Researcher: What surface of the target does the binder cover?

Modeller: It covers one face of a helix and a neighbouring loop on a cysteine methyltransferase from Gammaproteobacteria. The structures and outcomes we discuss are all computed, and none comes from a laboratory measurement.

Researcher: The target sequence is: MALSLDLKRSIWQVVASIPVGRVATYGQIASMAGQPGRARWVGRLLSELPQATTLPWHRVVNASGQITNPHALIQIQRLALEGIKVNNARLSLKQHQWQP

The starting design, a minibinder of 93 residues, is: MKEKFKKIIKEIFEKSKNKMQAMVDFVLLVDEIASEFEKTDDKKRKKELIEKMEELVEVFEELIEKGELKDEETAKEMLESLKRVLKILKENQ

The two are predicted to dock like this:
Amino acid sequence: MALSLDLKRSIWQVVASIPVGRVATYGQIASMAGQPGRARWVGRLLSELPQATTLPWHRVVNASGQITNPHALIQIQRLALEGIKVNNARLSLKQHQWQP
Amino acid sequence: MKEKFKKIIKEIFEKSKNKMQAMVDFVLLVDEIASEFEKTDDKKRKKELIEKMEELVEVFEELIEKGELKDEETAKEMLESLKRVLKILKENQ
């Protein structure tokens, strides 16, 4: 409960830090939040966000750079506005992955 | 409700070690209201949640005008985000 909230804050802090025009993988976020190996849990947390969230969830992709969430079209549109091109629901991590 | 929100917002800025921690606490506050809005089917409750969000906007505006928040730039970013959230909620009631 209190530990879970602190962990959620840590995850959200990493997500909120992703710069415009960059992306991070679920595993990268988990690792940076001190929870290596918990990529699926990060994905579950992000899936629980309300539609009106201010968190930049659209900057999060899987380990291959593929967009797999139910709101993929919205995500692709938001990434395009930031200058990130997505082809066949995949973007280049080499070109776009956040290097903090 | 305004006084409760004033206390919460001031605490976000006072307790946070940096801008990102404050932004996360802000996200948590706003997403709690937005999540309930999306989950409820009750139109009366949806209106109450919109009124809560409107009140939150007013409190941010007041605190920024009075210079009572430590990081005015971040507070203005939060306010702009709140207004976008409020617009989305009003469009979906």
């Amino acid at each position: 409960m209190a530990l879970s909230l602190d962990l959620k804050r840590s995850i959200w802090q990493v997500v909120a830090s992703i710069p415009v025009g960059r992306v991070a993988t679920y595993g990268q976020i988990a690792s940076m939040a001190g929870q290596p190996g918990r990529a699926r849990w990060v994905g579950r947390l992000l899936s629980e966000l309300p539609q009106a969230t201010t968190l930049p969830w659209h900057r999060v992709v899987n380990a291959s750079g593929q967009i797999t969430n139910p709101h993929a079209l919205i995500q692709i549109q938001r990434l395009a506005l930031e200058g990130i091109k997505v082809n066949n629901a995949r973007l280049s991590l080499k070109q776009h992955q956040w290097q903090p | 409700m305004k006084e409760k929100f004033k206390k919460i917002i001031k605490e976000i800025f006072e307790k946070s070690k940096n801008k990102m921690q404050a932004m996360v606490d802000f996200v948590l506050l706003v997403d709690e209201i937005a999540s309930e809005f999306e989950k409820t089917d009750d139109k009366k409750r949806k209106k109450e949640l919109i009124e809560k969000m409107e009140e939150l906007v007013e409190v941010f505006e007041e605190l920024i005008e009075k210079g009572e928040l430590k990081d005015e730039e971040t507070a203005k970013e939060m306010l702009e985000s709140l207004k976008r959230v409020l617009k989305i909620l009003k469009e979906n009631q």

How do they meet?

Modeller: Mostly through the binder's second helix. Its Met20, Val24 and Leu28 lie against the target helix, around Arg9, Trp12, Gln13 and Ala16, and its Asp25 forms a salt bridge with target Arg9. Binder Val27, Asp31, Ala34 and Glu38 meet the target loop from Pro50 to Leu55. From the binder's fourth helix, Val85 and Ile88 rest on target Ala52.

Researcher: Each step makes substitutions in the running best, initially this design. What does glutamine in place of Leu89 do?

Modeller: It gives a far poorer predicted binder, with no reliable placement on the target. Leu89, in the fourth helix, only grazes target Ala52, so the contacts hardly explain this. The leucine may support the binder's own packing, which a polar amide would do less well.

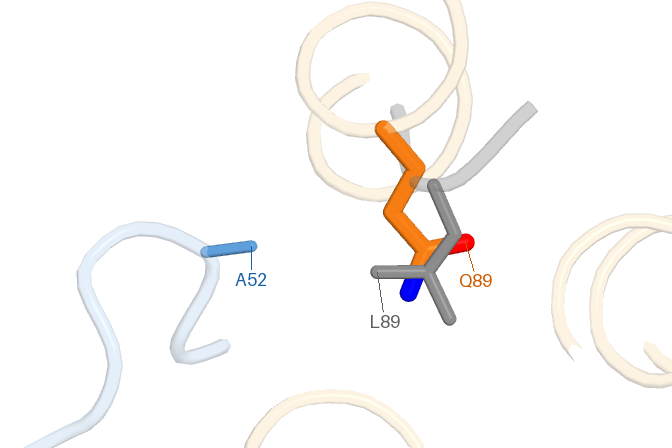
Glutamine in place of Leu89 near target Ala52, with the old side chain gray, the new one orange and target residues blue. Dashes in these pictures mark polar contacts in a single prediction; the text goes by what most predictions agree on, which may be fewer bonds.

Researcher: What about serine in place of Phe26, with alanine in place of Leu89?

Modeller: Predicted binding is much weaker, and the docking becomes uncertain. Phe26, in the second helix, just brushes target Thr54, and Leu89 is equally peripheral. Shrinking two large hydrophobic side chains could leave gaps within the binder, though their effects cannot be separated.

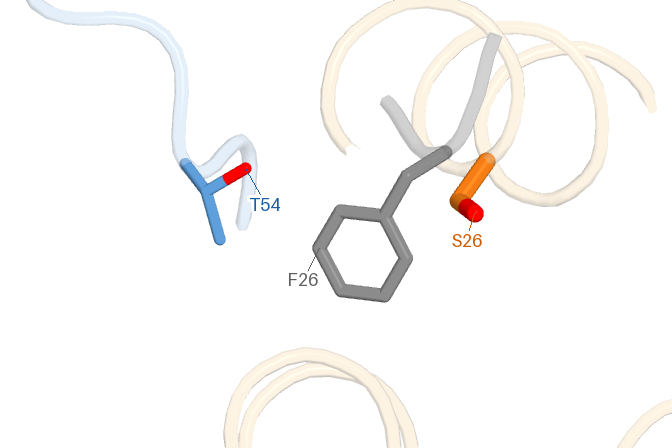
Serine in place of Phe26, beside target Thr54.

Researcher: And threonine in place of both Leu28 and Asp31?

Modeller: The pair is predicted to destabilize the complex severely. Binder Leu28 lies against target Lys8, Arg9 and Trp12, while Asp31 sits on target Pro50 and Thr53 and hydrogen-bonds to the latter. No dependable pose remains. Threonine has less reach than leucine, lacks aspartate's charge and suits helices poorly, any of which might matter.

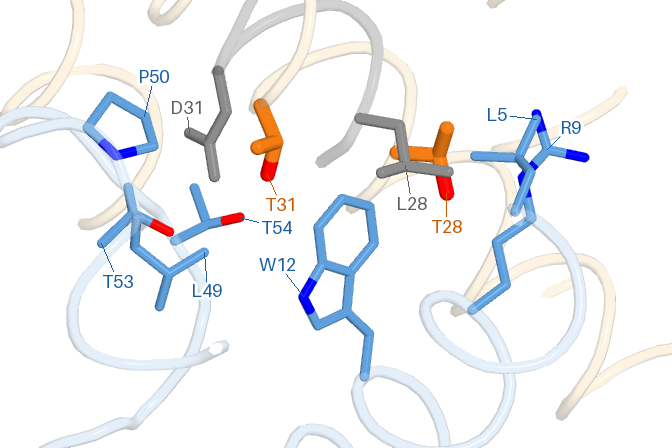
Threonine in place of Leu28 and Asp31, near target Arg9, Trp12, Pro50 and Thr53.

Researcher: Suppose we put lysine in place of Val24, methionine in place of Phe26 and histidine in place of Leu28.

Modeller: That is far inferior by the score, and its position on the target is unresolved. Binder Val24 and Leu28 both cover target Arg9 and Trp12. Polar replacements plausibly spoil this hydrophobic patch, and lysine would bring positive charge close to the arginine. The methionine's part is unknown.

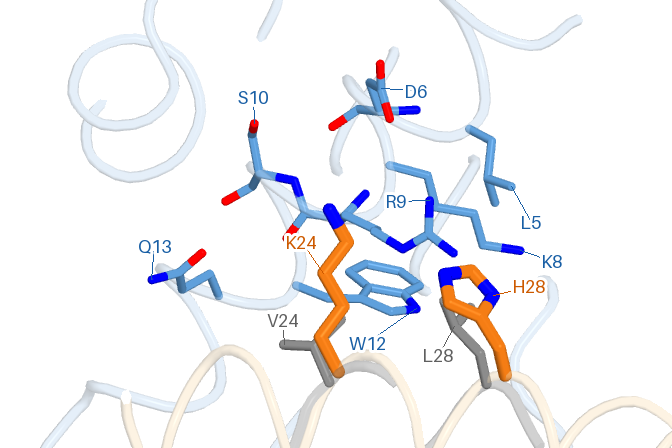
Lysine in place of Val24 and histidine in place of Leu28, overlaid on the earlier pose by target Arg9, Trp12 and Gln13.

Researcher: How about tyrosine in place of Leu28, threonine in place of Ser81 and valine in place of Ile88?

Modeller: Predicted binding is again much weaker, without a trustworthy pose. A rigid ring may fit badly where leucine meets target Trp12. But the fourth helix changes too, at Ser81, which skims target Thr54, and at Ile88, on target Ala52, so tyrosine cannot be singled out.

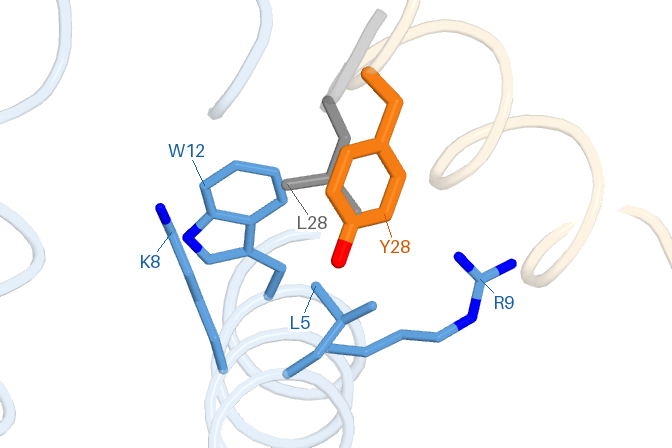
Tyrosine in place of Leu28, near target Lys8, Arg9 and Trp12.

Researcher: What follows from methionine in place of Ser35 and leucine in place of Glu38?

Modeller: A much poorer predicted binder, with no settled pose. Binder Ser35 hardly reaches target Pro50, but Glu38 lies along Pro50 and Gln51 and hydrogen-bonds to the Gln51 backbone. Leucine's side chain cannot make such a bond, and methionine might also crowd the loop.

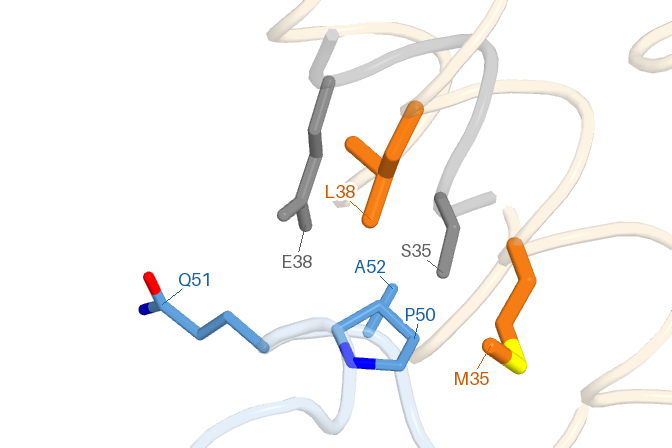
Methionine in place of Ser35 and leucine in place of Glu38, by target Pro50, Gln51 and Ala52.

Researcher: Take asparagine in place of Val27, threonine in place of Ser35 and phenylalanine in place of Ile88.

Modeller: By the score this is greatly inferior, and the binder cannot be placed reliably. Its Val27 rests on target Leu55, a hydrophobic partner that offers asparagine's amide little. Added bulk near target Pro50 and Ala52 from the other two substitutions is also a possible cause.

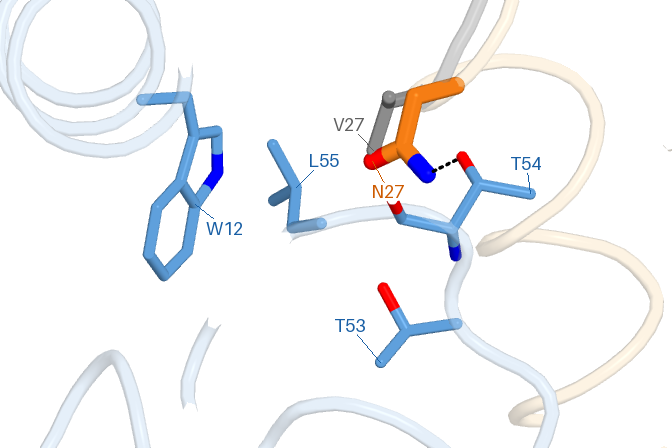
Asparagine in place of Val27, near target Trp12, Thr54 and Leu55.

Researcher: And lysine in place of Leu28, with alanine in place of Asp31?

Modeller: These are predicted to destabilize the complex greatly, leaving its arrangement in doubt. Lysine would put a positive charge beside target Lys8 and Arg9, and alanine has no side-chain group to bond with target Thr53. Either could be enough.

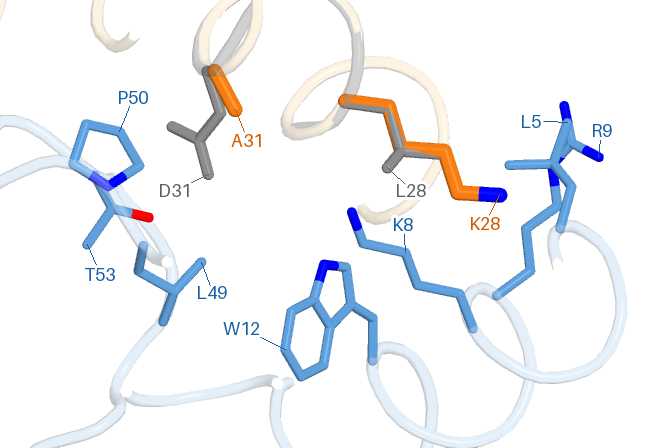
Lysine in place of Leu28 and alanine in place of Asp31, overlaid on the earlier pose near target Lys8, Arg9, Pro50 and Thr53.

Researcher: What about glutamate in place of Gln21 and leucine in place of Glu68?

Modeller: This is a better predicted binder and becomes the running best. Glu21, in the second helix, grazes target Gln13 just as the glutamine does. Position 68, in a binder loop, has no persistent target contact either way, and binder Leu28 loses touch with target Lys8. The contacts do not explain the gain, though glutamate may complement the positive charge on the target helix.

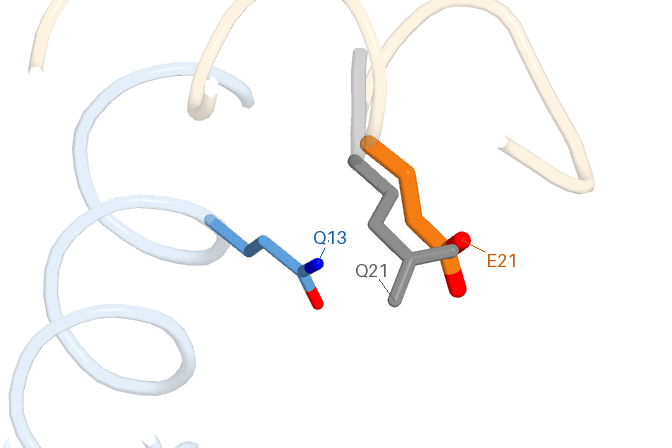
Glutamate in place of Gln21, beside target Gln13.

Researcher: With both carried forward, what do tyrosine in place of Phe26 and glutamate in place of Asp31 do?

Modeller: They make predicted binding far weaker, and no convincing pose emerges. In the running best, binder Phe26 sits against target Thr54 and Asp31 still bonds to target Thr53. Both substitutions are conservative, so the fit may be tight: tyrosine adds a hydroxyl, and glutamate keeps the charge but carries it farther out.

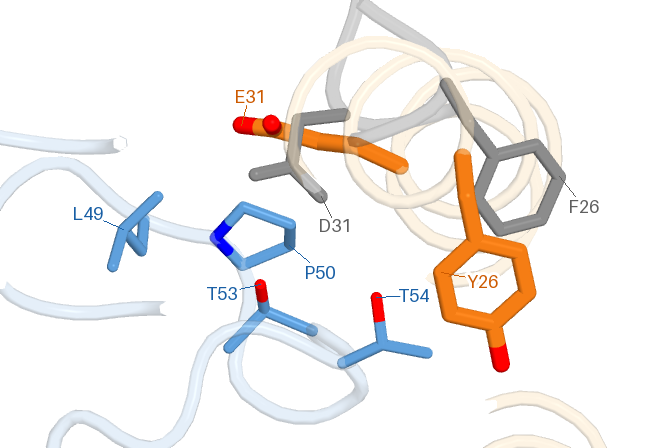
Tyrosine in place of Phe26 and glutamate in place of Asp31, near target Pro50, Thr53 and Thr54.

Researcher: And glutamine in place of Asp31, with phenylalanine in place of Val85?

Modeller: The result is far inferior by the score, with uncertain docking. Glutamine can form hydrogen bonds, but it is longer than aspartate and neutral, so it may not reproduce the bond to target Thr53. Phenylalanine may also be too large where the valine meets target Ala52.

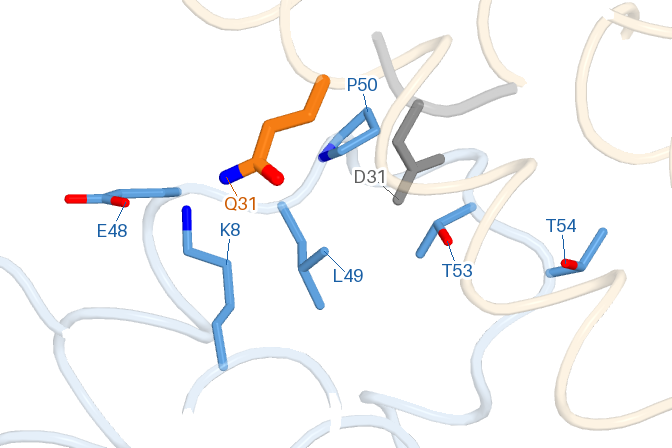
Glutamine in place of Asp31, near target Pro50, Thr53 and Thr54.

Researcher: What does aspartate in place of Ser81 do alone?

Modeller: It is predicted to stabilize the complex, and joins the running best. Both the serine and the aspartate lie against target Thr54, and binder Leu28 regains its contact with target Lys8. The gain belongs to this substitution, but no new hydrogen bond or salt bridge accounts for it. A small acidic side chain apparently suits this edge of the loop.

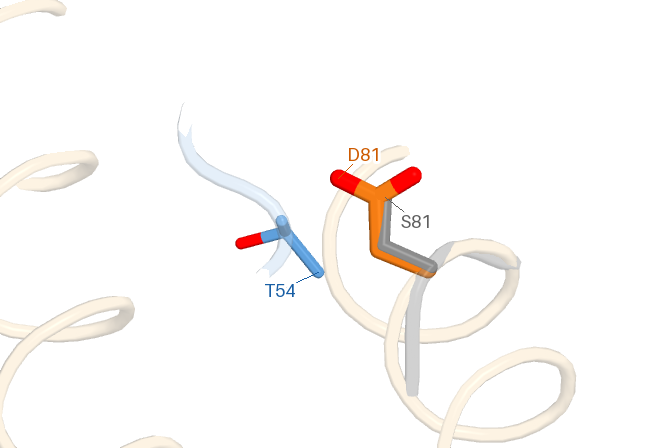
Aspartate in place of Ser81, beside target Thr54.

Researcher: Consider alanine in place of Val27, leucine in place of Phe60 and glutamine in place of Ile88.

Modeller: Predicted binding is stronger, so all three are carried forward. Binder Ala27 keeps the contact with target Leu55, and Gln88 the one with target Ala52. Position 60, in the third helix, makes no lasting target contact before or after. Binder Glu38 gains a hydrogen bond to the backbone of target Ala52, while Val24 leaves target Arg9 and Leu28 leaves both Lys8 and Arg9. The binder may be settling closer to the loop, but no single substitution can be credited.

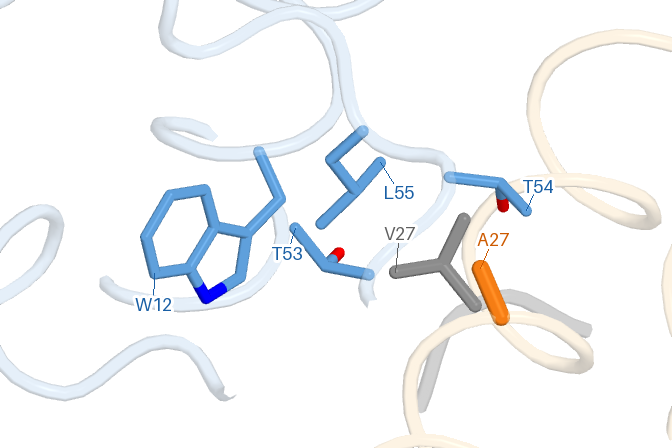
Alanine in place of Val27, near target Trp12, Thr54 and Leu55.

Researcher: What about alanine in place of Leu28, leucine in place of Asp31 and glycine in place of Ala34?

Modeller: That design is a far poorer predicted binder and has no reliable pose. Alanine would cover less of target Trp12, and leucine cannot hydrogen-bond to target Thr53. Glycine removes the methyl group resting on target Pro50 and may loosen the helix. All three are plausible contributors.

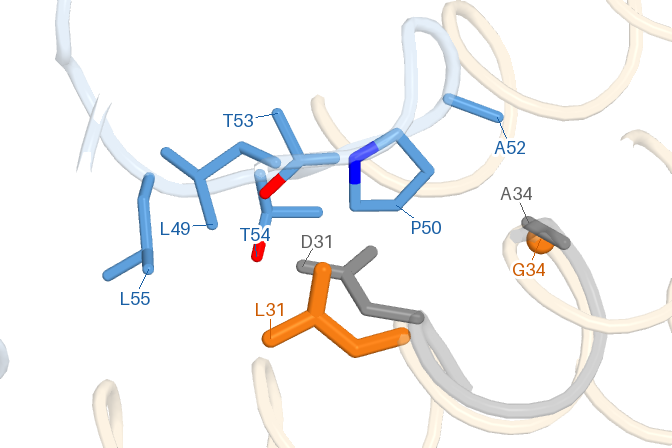
Leucine in place of Asp31 and glycine in place of Ala34, near target Pro50, Ala52 and Thr53.

Researcher: And glycine in place of Ser35?

Modeller: Predicted binding is essentially unchanged, and the running best keeps its serine. Binder Ser35 only brushes target Glu48 and Pro50, and glycine retains the faint touch on Pro50. The hydroxyl seems to contribute little.

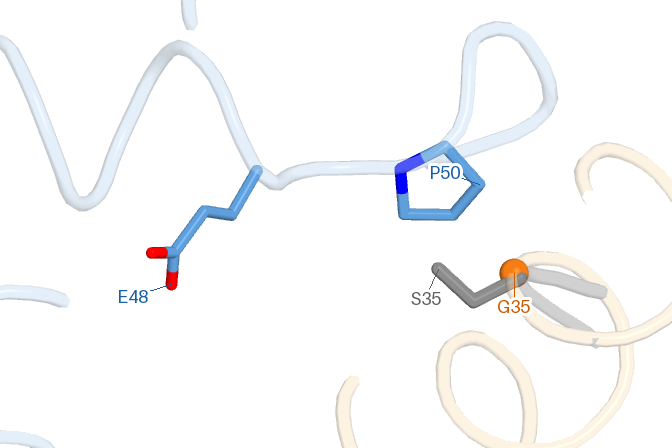
Glycine in place of Ser35, near target Glu48 and Pro50.

Researcher: How do alanine in place of Met20, glutamine in place of Met23 and alanine in place of Leu82 fare?

Modeller: They are far inferior by the score. Binder Met20 rests on target Ala16, whereas alanine merely skims Gln13, Ala16 and Ser17. Gln23 picks up a faint touch on target Ala16 and binder Val85 gains contact with target Ala52, but Leu28 comes away from target Trp12. Neither Met23 nor Leu82 contacts the target steadily, so poorer packing inside the binder may add to the loosened hold on the target helix.

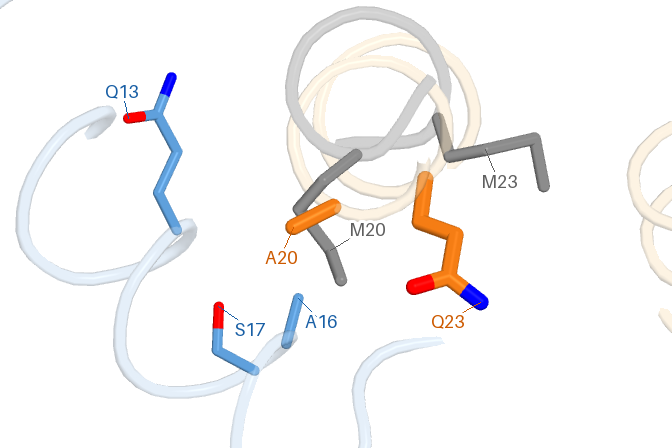
Alanine in place of Met20 and glutamine in place of Met23, near target Gln13, Ala16 and Ser17.

Researcher: What about tryptophan in place of Leu28 and phenylalanine in place of Ser35?

Modeller: Together they are predicted to destabilize the complex markedly, and the docking is unresolved. Large rings replace both the leucine against target Trp12 and the serine beside target Glu48 and Pro50. Crowding at either site could hold the helix away from the target.

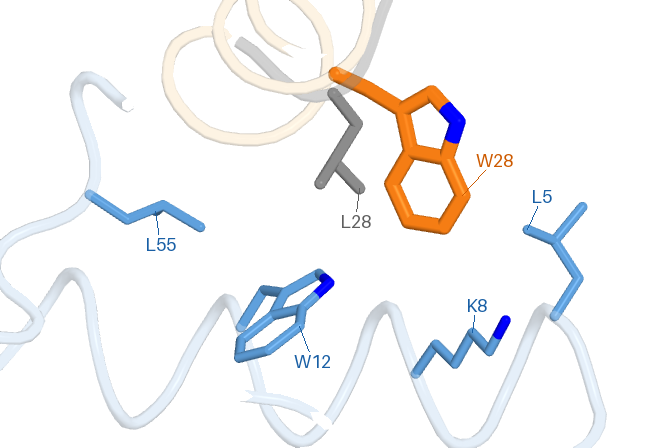
Tryptophan in place of Leu28, near target Lys8, Trp12 and Leu55.

Researcher: And proline in place of Ser35?

Modeller: Predicted binding is far weaker, with no dependable placement. Since glycine is tolerated, losing the serine's light contacts is an unlikely cause. Proline lacks the backbone hydrogen a helix needs, and probably distorts the stretch that presents binder Asp31, Ala34 and Glu38 to the target loop.

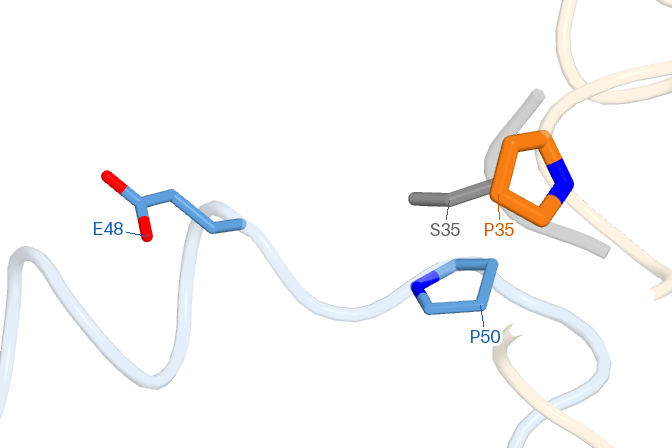
Proline in place of Ser35, near target Glu48 and Pro50.

Researcher: What does isoleucine in place of Glu38 do?

Modeller: It yields a much poorer predicted binder, lacking a credible pose. Binder Glu38 lies on target Pro50 and Gln51 and hydrogen-bonds to the backbones of Gln51 and Ala52. Isoleucine's hydrocarbon side chain cannot take over those bonds. This substitution stands alone and agrees with the earlier leucine variant, suggesting that the loop needs a polar partner here.

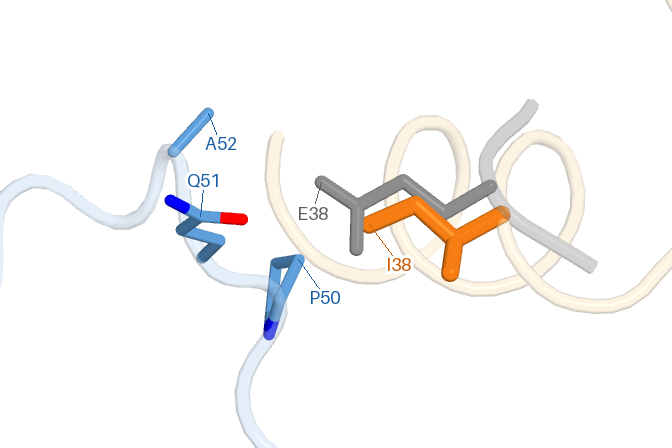
Isoleucine in place of Glu38, by target Pro50, Gln51 and Ala52.

Researcher: Which design is best overall?

Modeller: The one carrying Glu21, Ala27, Leu60, Leu68, Asp81 and Gln88. It is far superior to the start by the score, and its interface is confidently predicted. Its sequence is: MKEKFKKIIKEIFEKSKNKMEAMVDFALLVDEIASEFEKTDDKKRKKELIEKMEELVEVLEELIEKGLLKDEETAKEMLEDLKRVLKQLKENQ

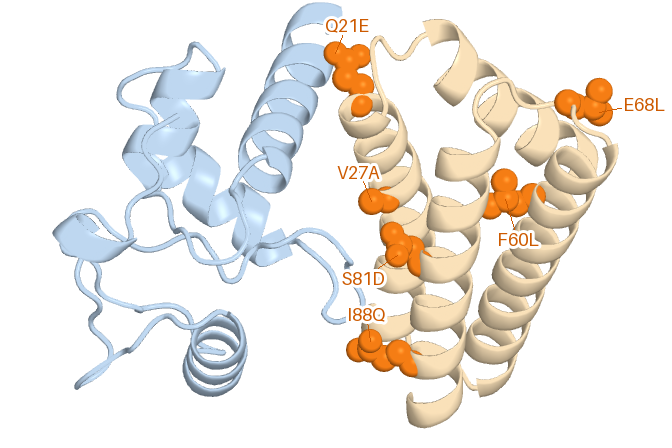
The final complex, with the target pale blue, the binder pale orange and side chains that differ from the start as orange spheres.

Researcher: So what does this target want from a binder?

Modeller: The predictions favor a helix with hydrophobic side chains toward the target helix and well-placed acids toward the loop. Binder Met20 covers target Ala16, and Val24 and Leu28 cover Trp12. Beside them, binder Asp25 pairs with target Arg9, and Glu21 rests on Gln13.

At the loop, they favor binder Glu38 bonding to the backbone of target Gln51 and Ala52, and Asp31 bonding to Thr53. Alanines at binder positions 27 and 34 are enough to meet target Leu55 and Pro50. From the fourth helix, Asp81 suits target Thr54, and Gln88 is accommodated against Ala52.

The clearest things to avoid in the binder are isoleucine at 38, proline at 35 and glutamine at 89. Every design that replaces Leu28 or Asp31 also fares far worse, as do those that enlarge Ser35 or shrink Met20, although each of these changes comes with other substitutions, so the evidence against them is less direct.